# Fitting a minibinder to a DUF3786 protein

The target, a DUF3786 domain-containing protein from Nitrososphaerota, or possibly one domain of it: MSTGRRNKPASSDAELHTWVHETFNRLTRLKYEEIAKKCDVVYLKPRDKDQRGRFIINLLNRTLTVELSNGEVLDLISGKNVGVKLSYVVLEYLVNGDGSKVSGAWSPLIKGMTSQELVNYFKKMVLRPFLQTFGYERERFEAAASSLGGRRERLGGVGFSFPFLPRIRVLLQLWTGDVSSYTQPAANVSISSNTLNYLSYPAVVYACETLVAMLRKAMEKPS

The starting binder, 89 residues long: MKKEALDEFIEEMKKEIKEYLEEYGEGYKDLSLVIEPDDDDFLEFTVQFDNEDGEEKLEVSMIFEFEEDMNPPSQVERFLEAVDEVFRL

Backbone model:
């Protein structure tokens, strides 16, 4: 089990930066070619003998790099840092990954979390923005999900699974609301059954937060 | 201003969901219904049950935000559709 010592959201951006730094330091002590095999990522050896190279990692419809010289996680196309939350997720994935594969089985996310603080964070930062954006917008959810590489799942509601990282899928299910019948929308989030072999619960929640943010951005593009 | 609307909604939902499970839950063991309000206006519905053989635990869970103008029968119908989908596997 890879739940680790962290079970609550970071109390500040400063603490999250500390988590990133600590996780990167652990990464530098591992064998990068073994990580590439376990996590299904590409390791590019350095040309300069005094450097450490980089990883190339697919995340949804994006390609990211991890610069092993300094621990920066960058979007390959824009060259910009992906931010501290996604950096933490990617680094933890690489450090903890055990090579387990997606099997088609799903684990409910909220029931697995033992920290009420993390559950409250998840509701506020993941579920509420998701429901506010897509709760009455089935077709826009379907379009945004497809644009990120989501695959339709027949598991109840409007469900899509997302290839968040090469060894991790996230399932989002939406039951749309109906204003005329005064029915509120509802949602559920599940993770592939192997996910906790790679990510602690706070990292999973940050991954879900990132996914919802990307879905919201994808919905805005055809305006 | 009072929590009367929320309490009344929860009571209505518990009643209708229990009636559904009593009528259509035949063949399932250890059925339980949990409705958990919290301070953030979210309601979590969870129906837990064992399948016909009792060898696999299944769960339907949905989370939604309460609004005072919600229609309880319509909301219950939405939850029951989700439960029925899982029963069909």
């Amino acid at each position: 089990m890879s739940t680790g010592r962290r079970n609550k959201p970071a109390s500040s951006d400063a603490e999250l930066h500390t988590w990133v730094h600590e996780t990167f330091n652990r990464l530098t002590r591992l064998k990068y070619e073994e990580i590439a095999k376990k996590c299904d990522v590409v390791y590019l050896k350095p040309r300069d003998k005094d450097q450490r190279g980089r990883f190339i990692i697919n995340l949804l419809n994006r390609t990211l790099t991890v610069e092993l010289s300094n621990g920066e996680v960058l979007d390959l196309i824009s060259g910009k840092n992906v931010g501290v939350k996604l950096s933490y997720v990617v680094l933890e994935y690489l450090v903890n990954g055990d090579g387990s594969k997606v099997s088609g089985a799903w684990s409910p996310l909220i029931k697995g979390m033992t920290s009420q603080e993390l559950v409250n964070y998840f509701k506020k930062m993941v579920l509420r923005p998701f429901l506010q954006t897509f709760g009455y917008e089935r077709e826009r959810f379907e379009a945004a999900a497809s644009s990120l590489g989501g695959r339709r799942e027949r598991l109840g509601g409007v469900g899509f699974s997302f290839p968040f990282l090469p060894r991790i899928r996230v399932l989002l299910q939406l039951w749309t609301g109906d204003v005329s019948s005064y029915t509120q929308p509802a949602a559920n989030v599940s993770i592939s059954s192997n996910t906790l072999n790679y990510l602690s619960y706070p990292a999973v929640v940050y991954a879900c937060e990132t996914l919802v943010a990307m879905l919201r951005k994808a919905m805005e593009k055809p305006s | 201003m009072k929590k009367e609307a929320l309490d009344e909604f929860i009571e209505e939902m518990k009643k209708e969901i229990k009636e559904y499970l009593e009528e259509y839950g035949e063949g399932y063991k250890d059925l339980s219904l949990v409705i958990e309000p919290d301070d953030d206006d979210f309601l979590e519905f969870t129906v837990q049950f064992d399948n016909e053989d009792g060898e696999e635990k299944l769960e339907v869970s949905m989370i939604f935000e309460f609004e005072e103008d919600m229609n309880p029968p319509s909301q219950v119908e939405r939850f029951l559709e989700a439960v029925d989908e899982v029963f069909r596997l």

## The site

The binder's third strand lies against a target strand, with a backbone hydrogen bond between binder Ile63 and target Ala187. On one side, the binder meets the target's helical residues Ile110, Lys123, Leu127 and Arg128. On the other, its second helix and the preceding loop cover target Trp175 and the loop from Ser181 to Gln184.

All structures and outcomes here come from computational prediction of the interface, not from measurement. Each candidate is made from, and compared with, the working design, meaning the best so far. Substitutions always refer to the binder.

## The third strand and its neighbors

The first candidate is E59P+F64I+M70L. Binder Glu59 grazes target Lys111 and Phe64 rests on Ala186, both from the third strand, while loop residue Met70 lies against Gln184. The combination is predicted to be strongly unfavorable for binding, and no reliable pose emerges. Proline lacks a backbone NH and may disrupt the strand, though either other change could be responsible.

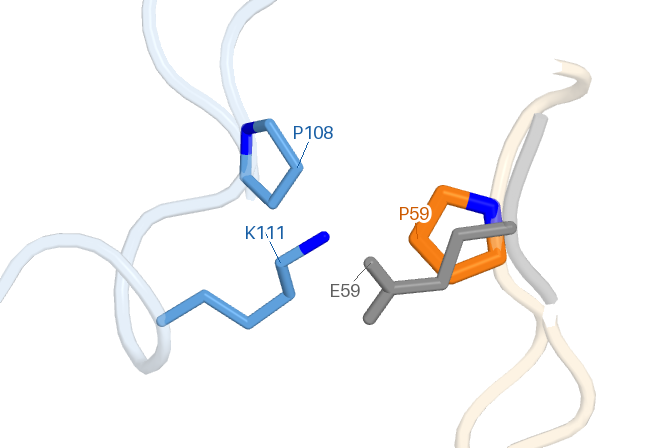
E59P near target Pro108 and Lys111, with the variant laid onto the earlier pose; in close-ups the old side chain is gray, the new one orange and target residues blue. Dashes in these pictures mark polar contacts in a single prediction; only those that persist from model to model count as bonds in the text.

E65D+R78F alters binder Glu65, which forms a salt bridge with target Arg128, and helix residue Arg78, which lies on Trp175 and Thr183 and hydrogen-bonds to the Thr176 backbone. The pair leaves the predicted hold on the target much looser, with the binder's position uncertain. Aspartate keeps the charge but may fall short of Arg128, and a phenylalanine side chain cannot make the hydrogen bond.

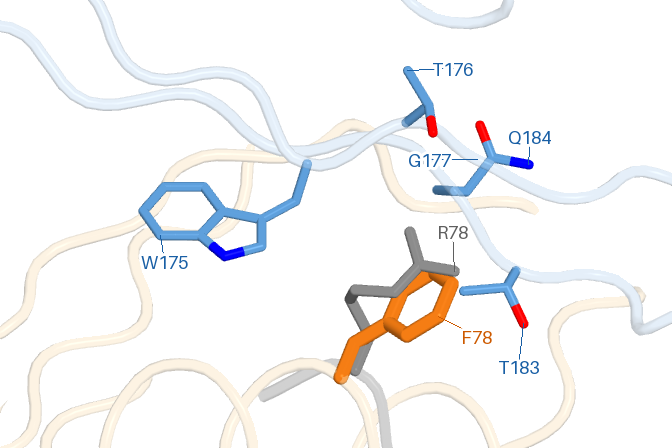
R78F beside target Trp175, Thr176, Thr183 and Gln184.

E65Q+E85Y changes the same salt-bridging glutamate along with binder Glu85, a helix residue that touches target Gly156 and hydrogen-bonds to the Gly157 backbone. If these are applied, binding is expected to fall steeply, and no trustworthy complex is modelled. Glutamine preserves length but gives up the charge that suits Arg128; tyrosine may also crowd the glycine loop.

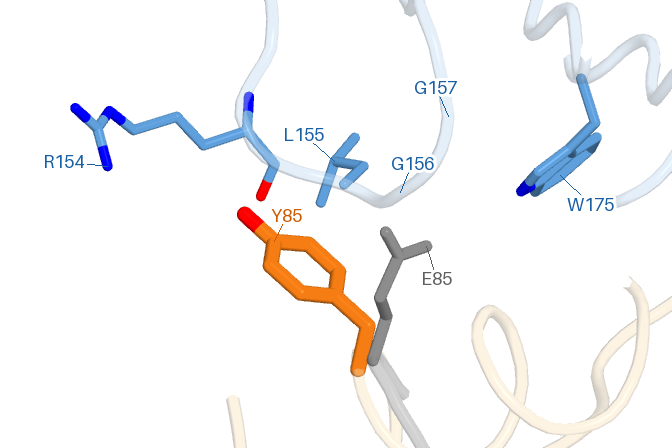
E85Y beside target Leu155, Gly156, Gly157 and Trp175.

In E44Q+E59L+N71D, binder strand residues Glu44 and Glu59 only brush target Ile110 and Lys111, respectively, while loop residue Asn71 shares a backbone hydrogen bond with Tyr182. The set is computed to be unfavorable for binding. Gln44 now packs against Ile110, Leu59 against Pro108, and binder Gln48 gains a hydrogen bond to Lys111. However, Asp71 hardly reaches Ser181 or Tyr182, and binder Gln75 loses its packing on Gln184. Loosening along this target loop may outweigh the gains, so the starting binder remains the working design.

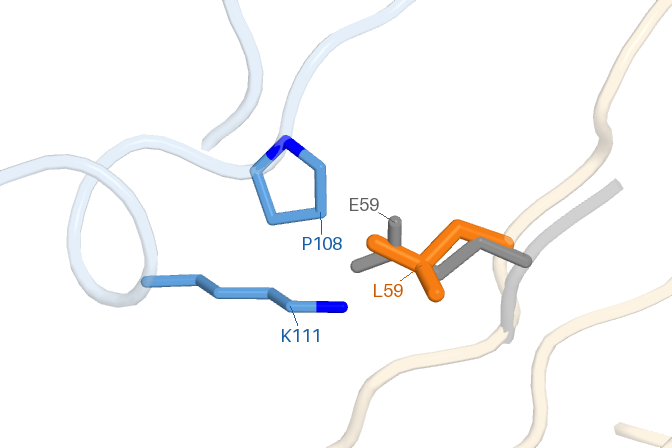
E59L near target Pro108 and Lys111, with the old binder laid onto the new pose.

## The second helix and the basic patch

Q75H+R78Q changes neighboring turns of the binder's helix. Gln75 lies against target Gln184 and hydrogen-bonds to its backbone; Arg78 contacts Trp175, Thr176 and Thr183. The modelled hold becomes far looser, with no dependable pose. Both replacements can still form hydrogen bonds, and the contacts offer no clear explanation.

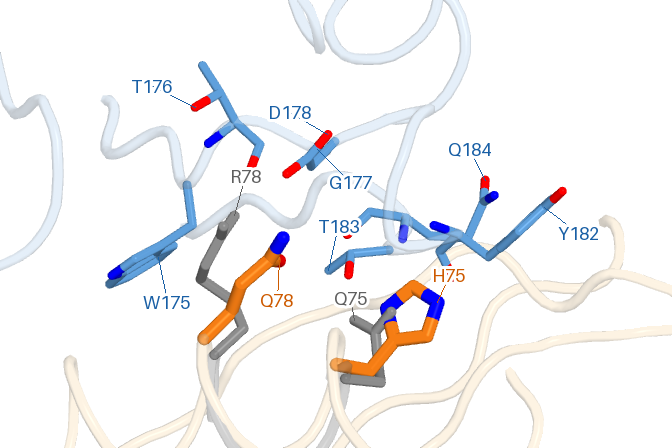
Q75H+R78Q near target Trp175, Thr176, Thr183 and Gln184, with the variant laid onto the earlier pose.

D38Y+M70L+N71W replaces binder Asp38, the first-strand salt-bridge partner of target Lys123, and the loop residues that meet Gln184 and Tyr182. Predicted binding drops sharply, and the binder cannot be placed with confidence. Tyrosine removes a complementary charge, while tryptophan might distort the loop; their effects cannot be separated from that of M70L.

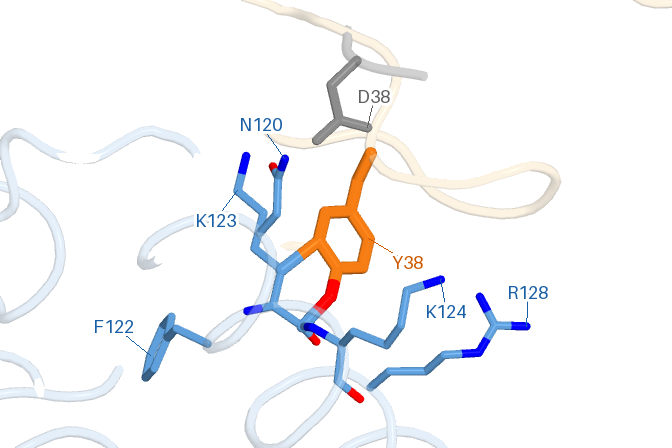
D38Y beside target Asn120, Lys123, Lys124 and Arg128.

F42Y+E85I pairs binder Phe42, which packs against target Lys123 and Arg128 from the second strand, with Glu85 at the glycine loop. It is predicted to be highly unfavorable for binding and yields no reliable pose. The tyrosine hydroxyl might be buried without a partner, or isoleucine might fit poorly, but neither idea is tested alone.

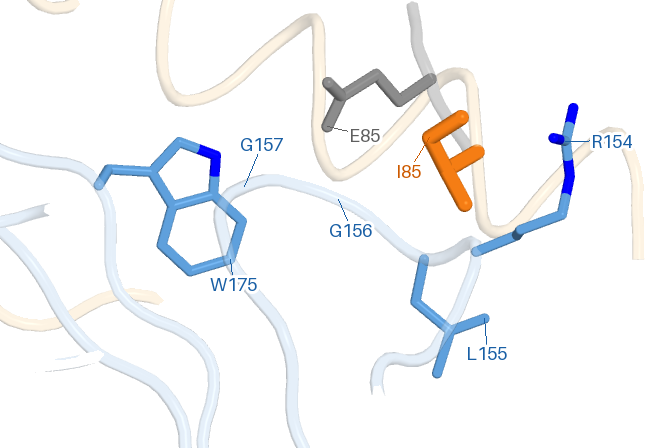
E85I beside target Leu155, Gly156, Gly157 and Trp175.

E65S+M70F changes the binder's partner for target Arg128 and the methionine lying on Gln184. The computed hold is much looser, and the arrangement of the complex is uncertain. Serine is too short and uncharged to reproduce the salt bridge, and a rigid ring may not settle where flexible methionine does.

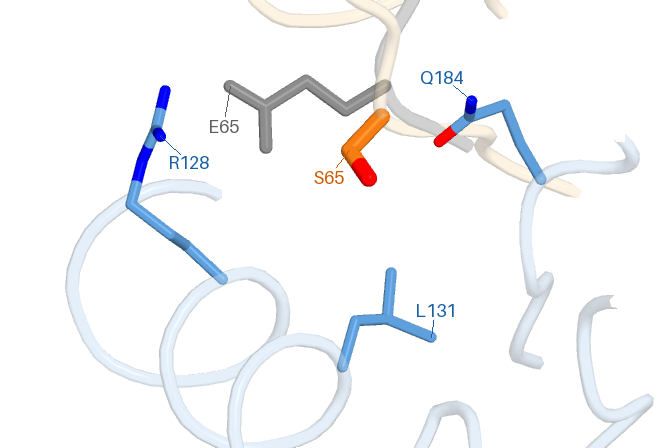
E65S near target Arg128, Leu131 and Gln184.

F42W+Q75H returns to binder Phe42, against target Lys123 and Arg128, and Gln75, against Gln184. With these substitutions, binding is expected to go up. Trp42 retains both contacts and also reaches Leu127 and Leu131, suggesting that the larger ring covers more nonpolar surface. His75 keeps the hydrogen bond to the Gln184 backbone and packs on Thr183. Binder Ser74 gains a hydrogen bond to Thr183 and Arg78 one to the Gln184 backbone, while Glu85 loses its bond to Gly157. Either substitution may contribute, and both enter the working design.

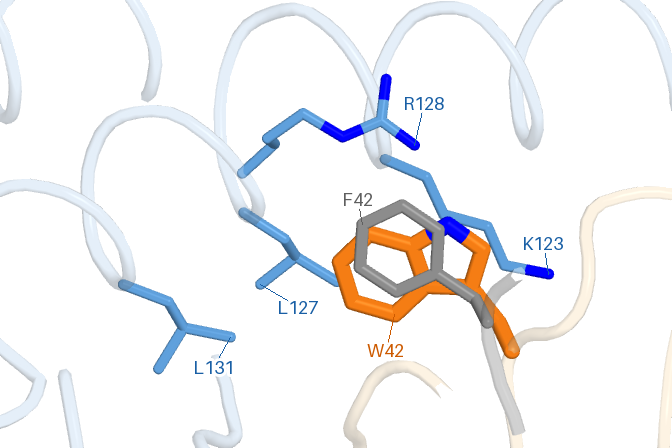
F42W among target Lys123, Leu127, Arg128 and Leu131.

## Around target Gln184 and Lys111

D69I+R78I alters binder loop residue Asp69, which rests on target Tyr182, and Arg78, which now lies on Trp175 and bonds to the backbones of Thr176 and Gln184. The pair is modelled as very unfavorable for binding, without a dependable pose. Like phenylalanine, isoleucine at 78 offers no side-chain hydrogen bond, which may matter beside exposed target backbone.

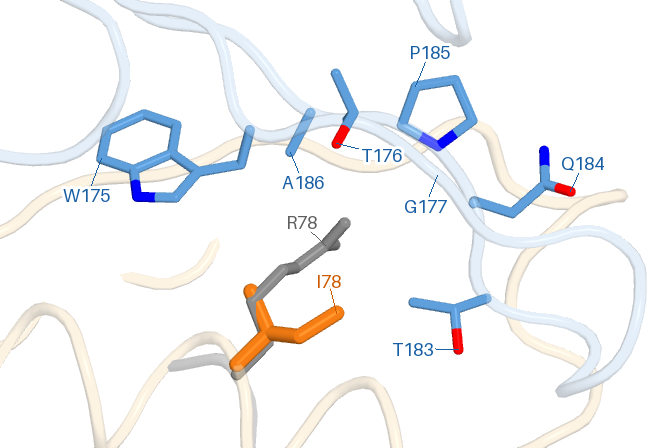
R78I near target Trp175, Thr176 and Gln184, with the variant laid onto the earlier pose.

In D40P+F64R, binder loop residue Asp40 skims target Asn120 and Lys124, and Phe64 packs against Gln184 and Ala186. The predicted hold is left far looser, with no convincing placement. Arginine puts a charge where a nonpolar ring sat, and proline may strain the loop.

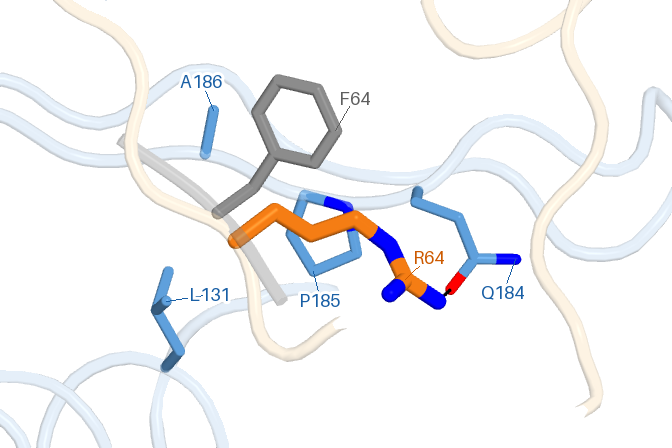
F64R near target Leu131, Gln184, Pro185 and Ala186.

F64V+E65N changes that same binder phenylalanine and adjacent Glu65, which pairs with target Arg128 and now also makes a backbone hydrogen bond with Gln184. Binding is expected to go down greatly, and the pose is uncertain. Valine probably covers less of Ala186, and asparagine cannot form the salt bridge.

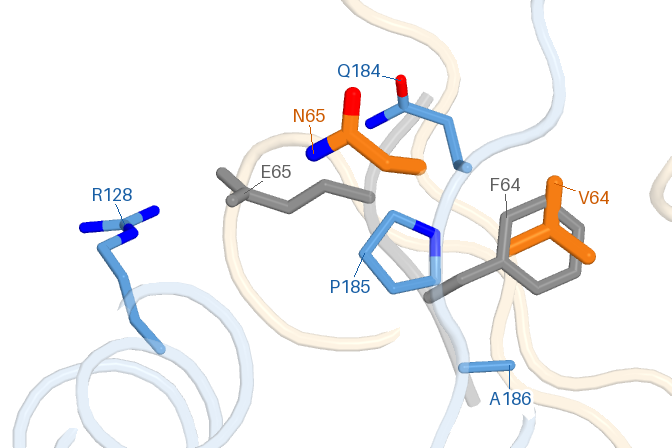
F64V+E65N near target Arg128, Gln184 and Ala186, with the variant laid onto the earlier pose.

T46S+M70L makes two conservative changes, at binder Thr46, which touches target Lys111 from the second strand, and Met70, on Gln184. It is computed to be strongly unfavorable for binding, with no trustworthy pose. Serine lacks a methyl group that may support packing. All three candidates containing M70L fare badly, which casts suspicion on the branched leucine without isolating it.

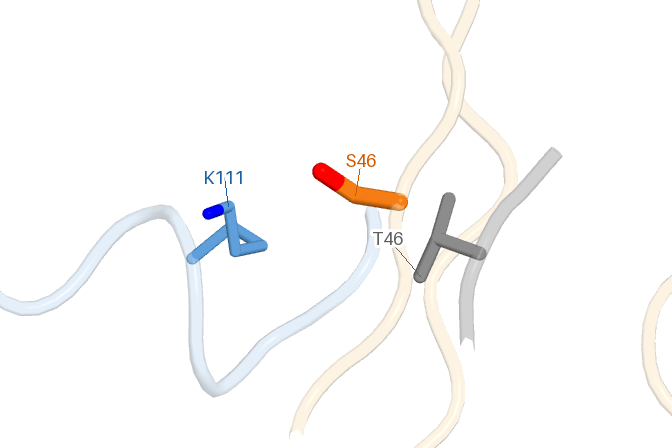
T46S beside target Lys111.

## The edges of the interface

D41G+E67A trims binder Asp41, a second-strand residue with no persistent target contact, and loop residue Glu67, which lies against target Gln184. The pair leaves the predicted hold tighter. Ala67 still touches Gln184 and Gly41 makes no lasting contact, so the contacts do not explain the gain. Removing two charges might ease repulsion within this acidic binder. Both substitutions join the working design.

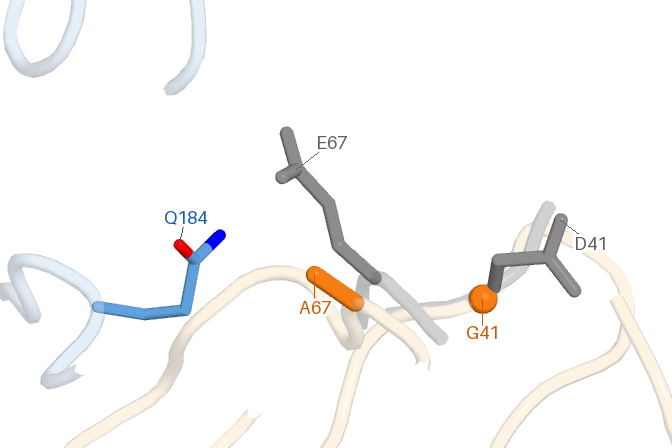
D41G+E67A, shown with target Gln184.

In S61V+R78Q+E85V, binder Ser61 on the third strand barely meets target Trp175 and Asn188, Arg78 lies on Trp175 and bonds to the Gln184 backbone, and Glu85 grazes Gly156 and Gly157. If these are applied, modelled binding goes up, and all three are kept. Val61 packs against Pro108, Lys111 and Asn188, and Val85 against Leu155. Gln78 stays on Trp175 and hydrogen-bonds to the Thr176 backbone. Binder Glu44, Glu59 and Asn71 gain packing on Ile110, Pro108 and Tyr182, respectively, while Ser74 loses a hydrogen bond to the Ser181 backbone.

The valines plausibly turn glancing contacts into nonpolar packing, though no substitution is isolated. His75 and Gln78, which fared badly together in the starting binder, now coexist, so their effect appears to depend on the surrounding residues.

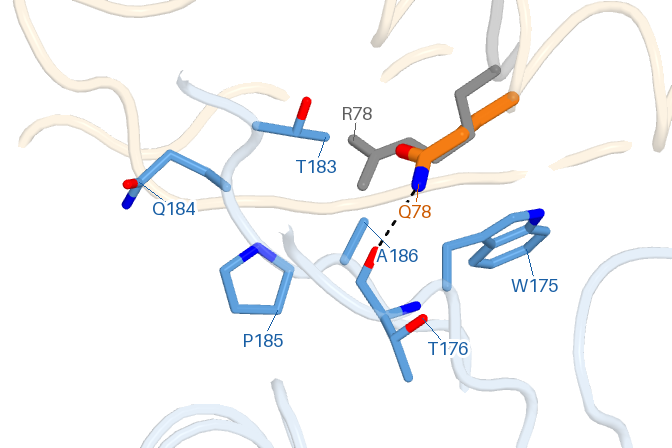
R78Q beside target Trp175, Thr176, Thr183 and Gln184.

## What the target wants

The best design overall carries D41G+F42W+S61V+E67A+Q75H+R78Q+E85V: MKKEALDEFIEEMKKEIKEYLEEYGEGYKDLSLVIEPDDDGWLEFTVQFDNEDGEEKLEVVMIFEFAEDMNPPSHVEQFLEAVDVVFRL

Its interface is modelled with confidence, and its predicted binding is far better than that of the starting binder.

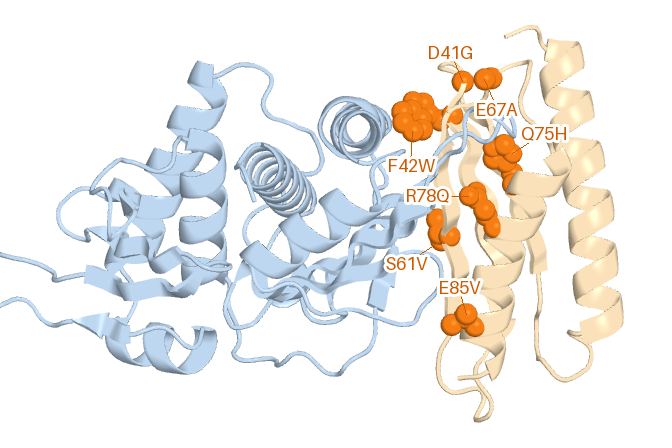
The final complex, with the target pale blue, the binder pale orange and side chains that differ from the start as orange spheres.

The predictions favor a nonpolar central strand, with binder Ile63 paired to target Ala187, Met62 and Phe64 over Ala186, and Val61 against Pro108. They favor a large aromatic at binder position 42, reaching target Leu127 and Leu131. Acidic binder residues meet the target's positive charges: Asp38 with Lys123, Glu44 with Lys111 and Glu65 with Arg128.

Along the target's 181–184 loop, the favored binder keeps Met70 and Asn71 and offers hydrogen-bonding side chains at 74 and 75, while alanine suffices at 67. Position 78 appears to need a polar side chain that can lie on target Trp175 and reach nearby backbone, and a compact valine at 85 suits Leu155.

Because every candidate combines substitutions, the cautions apply to groups of changes. The predictions disfavor sets that shorten or neutralize binder Glu65, replace Phe64, Met70 or Asn71, put a nonpolar side chain at 78, or introduce proline at 40 or 59.